# Side-chain edits in a minibinder against an archaeal HTH arsR-type protein

The target was an HTH arsR-type domain-containing protein from Archaea.

Target sequence: MLEALISSETRVKVLTLFLLNPDKEYYIRQVERLVGKNYALVRKELAHLEEFGLLSSETKGNQTYYTVDQTFFLYPELQRLVLKTEGVARVLKEQLDELGDLECIFIYGSFASGTAGAKSDIDLFLVGDVDESRLIPLINESERTLQREINYTLVKKEELRERIDRADPFVTNVLSRPKVMILGEGCCGETPGDGRED

Starting minibinder sequence: QEFTEEDRQLLIILAILLLQGFDDGDEDEDKEEKRKNIEAAIDLIEYLIRRFERRLARSSSGASATKLLAAIRQLQRLLRRLRKRRARQ

The predicted pose of the binder on its target:
Amino acid sequence: MLEALISSETRVKVLTLFLLNPDKEYYIRQVERLVGKNYALVRKELAHLEEFGLLSSETKGNQTYYTVDQTFFLYPELQRLVLKTEGVARVLKEQLDELGDLECIFIYGSFASGTAGAKSDIDLFLVGDVDESRLIPLINESERTLQREINYTLVKKEELRERIDRADPFVTNVLSRPKVMILGEGCCGETPGDGRED
Amino acid sequence: QEFTEEDRQLLIILAILLLQGFDDGDEDEDKEEKRKNIEAAIDLIEYLIRRFERRLARSSSGASATKLLAAIRQLQRLLRRLRKRRARQ
């Protein structure tokens, strides 16, 4: 979705890096290495995102460091968009056919609620009959690329139903809180009663 | 959390328009399309300001009013930046 709306691959990669690591600062050469784009493209893009208001910069010695300005009023919506479409979401969506019978994937926890800090993990919930031996390498690759741990919970649809029916404390808590849906709109939609839509 | 789901959808659209509208994108990009995106972003910001001002006028809550006012101020700052960029073509 994001690459269909934003034609610049460099912009998408730079946005993803910063929006999934809003607590970190990067200098230009570091961004070049992490996103795999040439210096001139990266420098131009960083300048654009600073003018846009998402990034701020500070010169320390001979280096200019960039960080996300979390007070930028569009920051929460941009982070949500990236969580739905990039990083682990992209990796999983590209491999859906090989993973098995996935019903639903969503992010929960601090990233979904917008309260993530420097030590926050990405909390991932998957519903389906999934080959975990194929899932684990994709999660590990995503952790290395994002420089952030991903905790996942995998349950089958029948087990989710059973846990919902018995009011399992973990499942009840997860389903009652903010979620960023990656795949599947109805897998958790047995009338949660919150009226919220994405 | 003061934003409705419709508010959030409009803010996402605004974010996309702004990212598409910056004139130093890829060299293959159509400059006319970028200008149209800046114009659309300006129109949407003006709409959002009016929408939030109307909501502010009906608000009796100090906390809700404070957040709406902050959103209006940020939209006004962004509008000034975009109008300046439009003037430069």

All structures were predicted, and every outcome came from comparing modelled interfaces rather than from measurement.

## 1. E5->R, L14->F and R88->A

The first variant combined E5->R and L14->F in binder helix 1 with R88->A in helix 3, and it ranked worse than the starting sequence, which remained the parent. Binder E5 had rested against target R196, a contact that arginine lost, plausibly through charge repulsion. The larger F14 kept leucine's contact with target F73 and also reached target L74, while position 88 stayed outside the interface. The decline could not be assigned to any single edit.

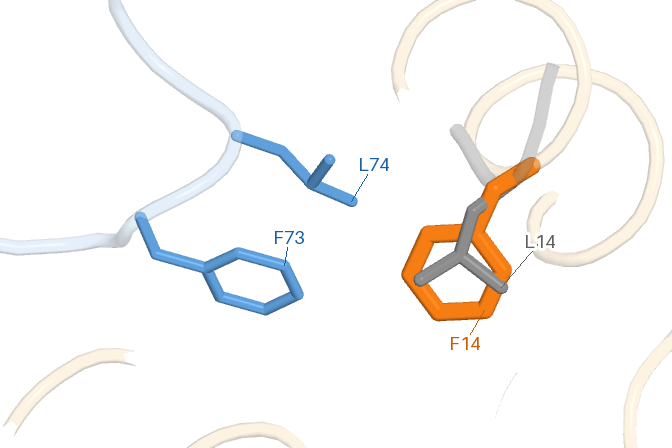
The L14->F edit, with the old side chain in gray, the new one in orange, and target F73 and L74 in blue. Throughout, dashed lines are the polar contacts of just the one model drawn; the discussion ignores those that don't recur across predictions.

## 2. L78->I

The edit L78->I in binder helix 3 left the ranking essentially unchanged and was not kept. Isoleucine lay against target F73 as leucine had, suggesting that this aromatic surface accepted either branching pattern in a nonpolar side chain.

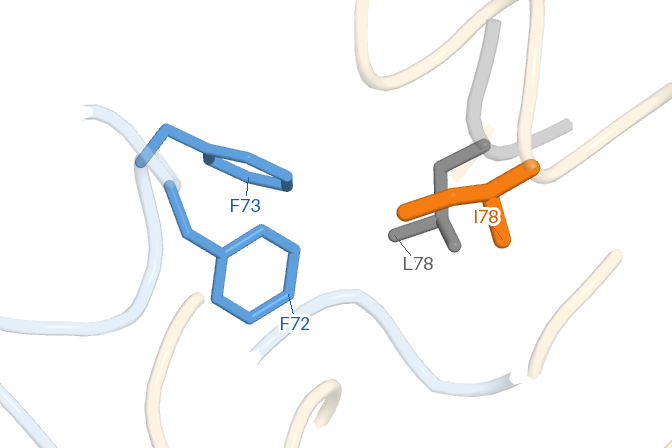
Binder L78->I beside target F72 and F73.

## 3. A65->R

With A65->R in helix 3, the variant ranked level with the parent sequence and was set aside. Neither residue engaged the target consistently, so the added length and charge probably had no partner to act on.

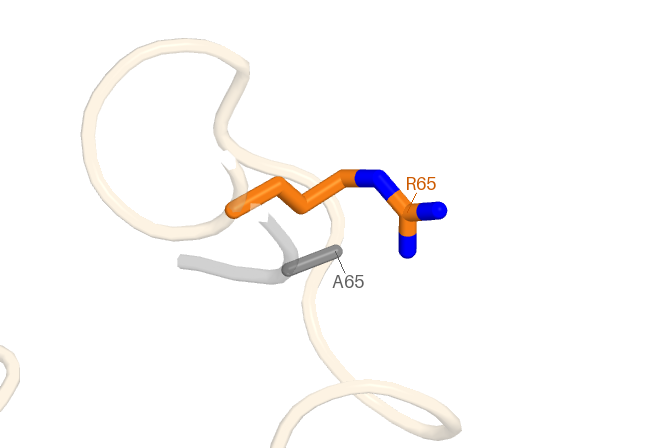
The A65->R edit, with no target residue near enough to be drawn.

## 4. L75->F

L75->F, also in helix 3, made no appreciable difference to the ranking and was not retained. Phenylalanine preserved the contact with target F73, but binder L11 lost its hold on that ring and binder Q74 lost its hydrogen bond to the F73 backbone. The bulkier residue seemed to be accommodated at some expense to its neighbours.

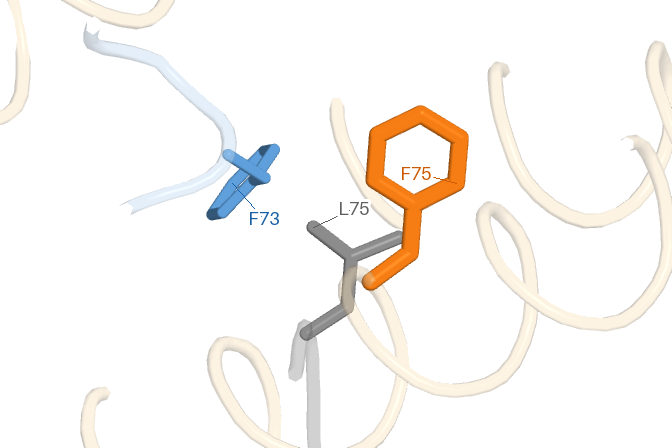
The L75->F edit next to target F73.

## 5. L14->S, E29->D and L78->E

A variant carrying L14->S, E29->D and L78->E, one edit in each helix, ranked far worse and was discarded. In the parent sequence, both leucines had covered target F73, and binder E29 had formed a hydrogen bond with target S7. The variant could not be placed reliably on the target, so its contacts were unknown. Putting a small polar residue and a carboxylate beside an aromatic ring was a likely cause, although the shorter acid at position 29 may have contributed.

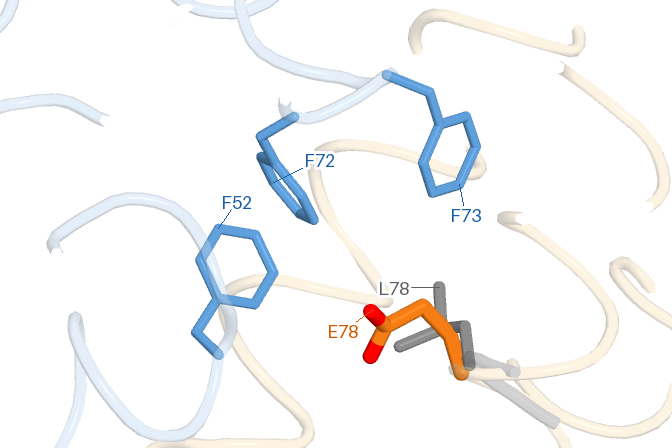
Binder L78->E with target F52, F72 and F73, the variant superimposed on the parent's pose.

## 6. E5->P

The helix 1 edit E5->P ranked on a par with the parent sequence, which stayed in place. The contact with target R196 gave way to a glancing approach to target D198, implying that it had mattered little. Proline was probably tolerated because the start of a helix has less need of a backbone hydrogen-bond donor.

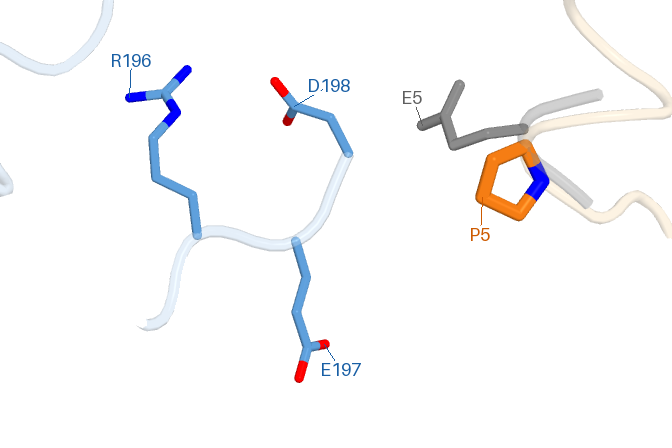
The E5->P edit near target R196, E197 and D198.

## 7. A40->R

After A40->R in helix 2, the design ranked neither better nor worse, and the edit was dropped. Like position 65, this site had no persistent partner on the target as either alanine or arginine.

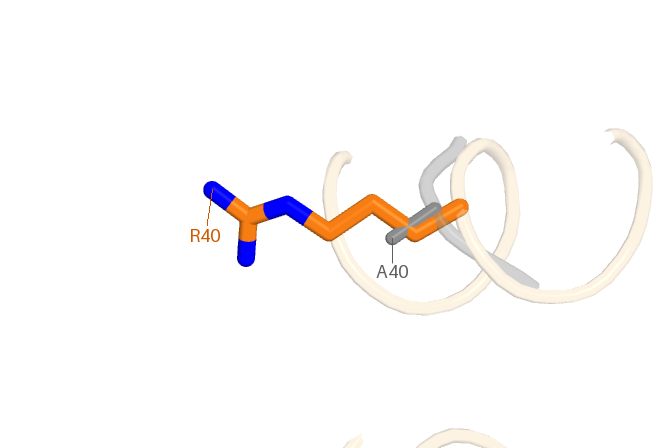
The A40->R edit, too far from the target for any of its residues to appear.

## 8. Q9->M, L11->P and R85->K

Together, Q9->M and L11->P in helix 1 and R85->K in helix 3 ranked far worse, and none was kept. Binder L11 had sat against target F73 and L74, binder R85 had formed a salt bridge with target E51, and binder Q9 had only grazed target D198. No dependable arrangement of the complex was predicted afterwards. Proline was the leading suspect, since it would both remove a hydrophobic contact and disturb the helix from within, whereas lysine conserved the charge at position 85. The edits were not tested separately, however.

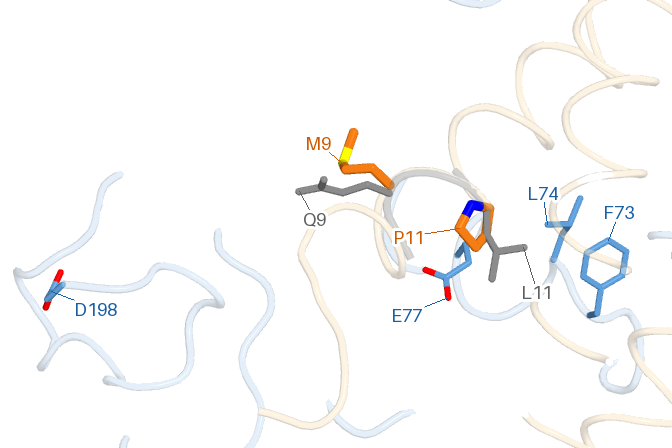
The L11->P and Q9->M edits with target F73, L74, E77 and D198.

## 9. E5->Q, G25->V and E29->Q

The ranking held steady under E5->Q in helix 1, G25->V in the following loop and E29->Q in helix 2, so the parent sequence was retained. Position 5 let go of target R196, position 25 lost its faint contact with target K44 and H48, and position 29 no longer hydrogen-bonded to target S7. Around target F73, binder F3 and A71 made contact as binder L78 withdrew. The lost interactions were apparently dispensable or offset by the new packing.

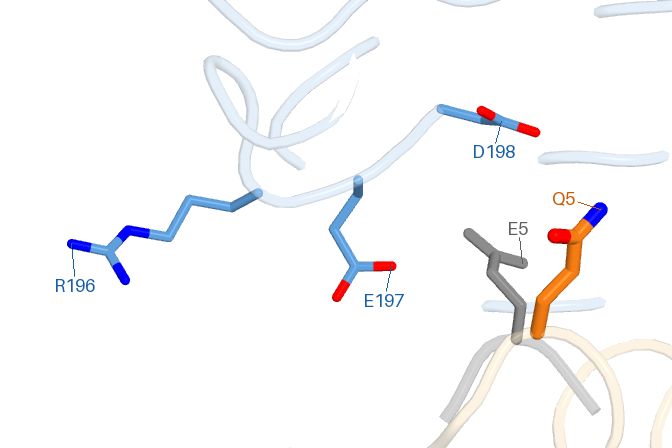
The E5->Q edit alongside target R196, E197 and D198.

## 10. L11->M

The single edit L11->M in helix 1 ranked better, and the variant became the parent sequence. Methionine met the same target residues as leucine, F73 and L74, while binder R81 gained a contact with target E51. A flexible, unbranched side chain may have fitted this hydrophobic patch more closely, although the unchanged partners left the reason uncertain.

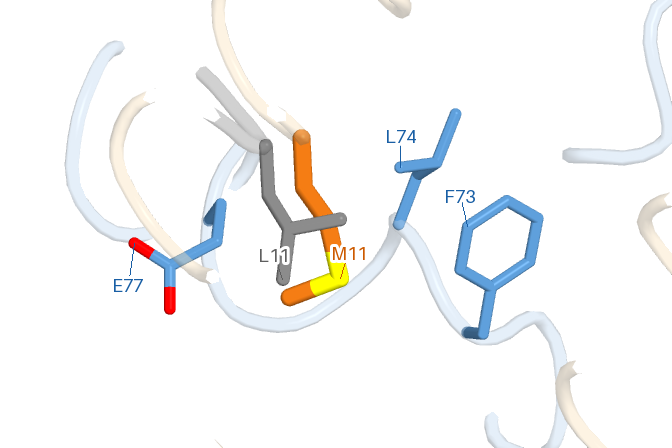
The L11->M edit with target F73, L74 and E77.

## 11. A70->R

Adding A70->R in helix 3 gave a variant that ranked better than the M11 parent, and the edit was carried forward. Alanine had made no lasting contact, whereas arginine lay against target T71, in the loop that bears F73. Its reach probably extended the interface, which the arginines at positions 40 and 65 had been too distant to do.

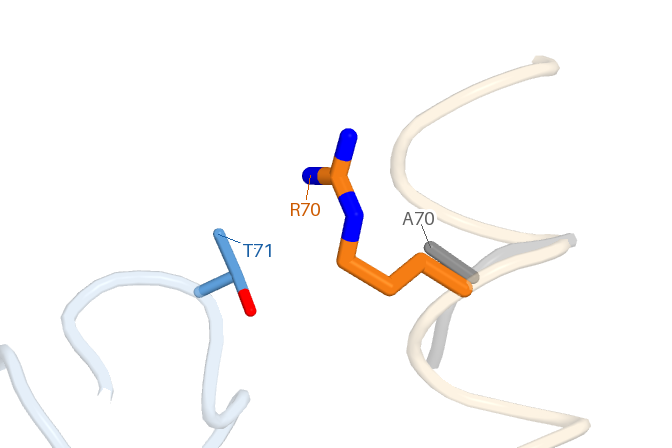
The A70->R edit beside target T71.

## 12. A15->L, L19->P and R81->N

The combination of A15->L and L19->P in helix 1 with R81->N in helix 3 ranked far worse and was rejected. Binder A15 had fitted against target L78, and binder L19 against target I6 and F52. In the variant the binder shifted: its L15 met target F52, and its P19 made backbone hydrogen bonds to target R11 and H48 without leucine's packing. The shorter N81 still touched target E51 but lost the hydrogen bond to its backbone. Crowding at position 15 and helix distortion at position 19 could each have caused the displacement.

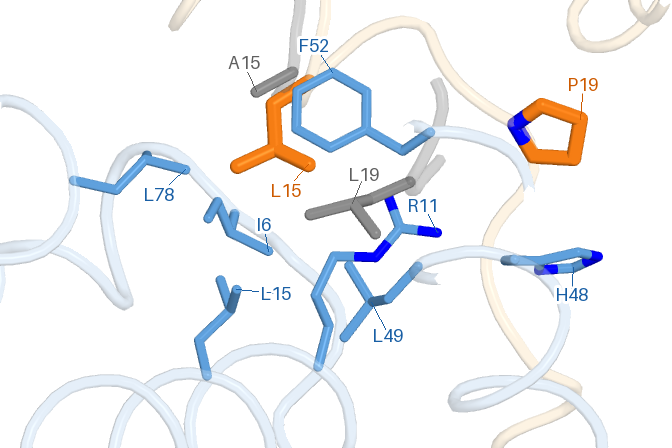
The L19->P and A15->L edits among target I6, R11, H48, F52 and L78, with the old binder superimposed on the new pose.

## 13. L75->Y

On its own, L75->Y in helix 3 ranked far worse, so leucine stayed. Tyrosine still contacted target F73, but binder M11 and A71 no longer did. Because phenylalanine had also displaced neighbours without a penalty, bulk alone was an incomplete explanation. The hydroxyl may have been poorly suited to this nonpolar site, or the newer parent sequence may have been less tolerant of a ring.

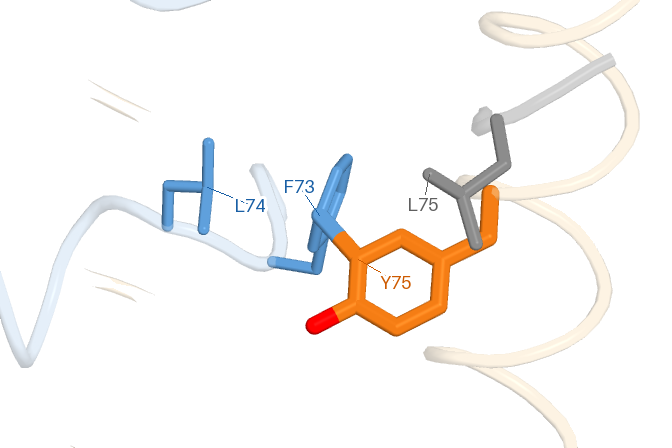
The L75->Y edit with target F73 and L74.

## 14. Q9->R, Q20->K and R81->Q

With Q9->R and Q20->K in helix 1 and R81->Q in helix 3, the variant ranked better, and all three edits entered the parent sequence. Position 9 remained off the interface, and K20 gave up glutamine's hydrogen bond to the backbone of target L5. Binder Q81 preserved both the packing against target E51 and the hydrogen bond to its backbone. The new contacts arose at unedited positions: binder R77 hydrogen-bonded to the backbone of target E51 and F52, and binder L78 reached target F52. Helix 3 may therefore have seated more closely, though no individual edit could be credited.

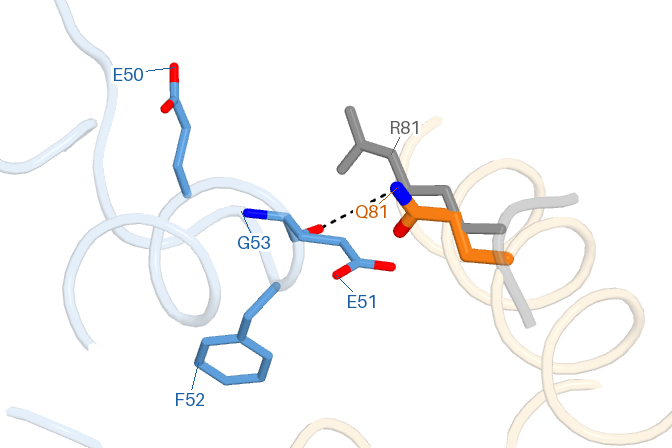
The R81->Q edit near target E50, E51, F52 and G53.

## 15. I12->A, I13->V and D23->V

I12->A and I13->V in helix 1, with D23->V in the adjoining loop, ranked much the same as the parent sequence and were not adopted. Alanine retained only a trace of isoleucine's contact with target E77, position 13 stayed clear of the target, and position 23 still just brushed target R11. These sites appeared peripheral, although new contacts from binder L14 to target L74 and from binder L19 to target L78 may have masked a small loss.

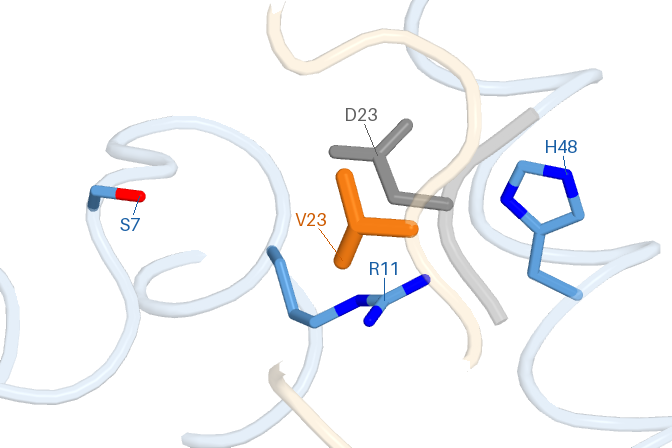
The D23->V edit with target S7, R11 and H48.

## The final design and the target's preferences

The best design overall was variant 14, which carried L11->M, A70->R, Q9->R, Q20->K and R81->Q. It ranked far better than the starting sequence, and its interface was predicted with confidence.

Final sequence: QEFTEEDRRLMIILAILLLKGFDDGDEDEDKEEKRKNIEAAIDLIEYLIRRFERRLARSSSGASATKLLRAIRQLQRLLRQLRKRRARQ

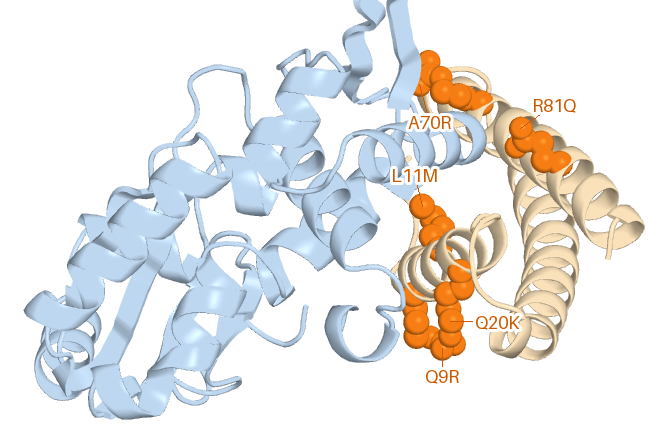
The whole final complex, with the target in pale blue, the binder in pale orange and the side chains that differ from the start as orange spheres.

The predictions favored a hydrophobic face, formed by binder helices 1 and 3, over target F73 and F52. Binder M11, L14, A71, L75 and L78 surrounded F73, while binder L18, L19, F22 and L78 covered F52. Methionine was preferred to leucine at position 11, either leucine or isoleucine served at 78, and neither aromatic replacement improved on leucine at 75.

Around this core, the favored design used long polar side chains. Binder R70 reached target T71, binder Q74, R77 and Q81 hydrogen-bonded to the target backbone, and binder R85 paired with target E51. Arginine placed away from the interface brought no benefit on its own. The predictions argued against tyrosine at binder position 75 and, less certainly because the edits came in groups, against proline at 11 or 19, a larger residue at 15, and polar or acidic replacements for the leucines at 14 and 78.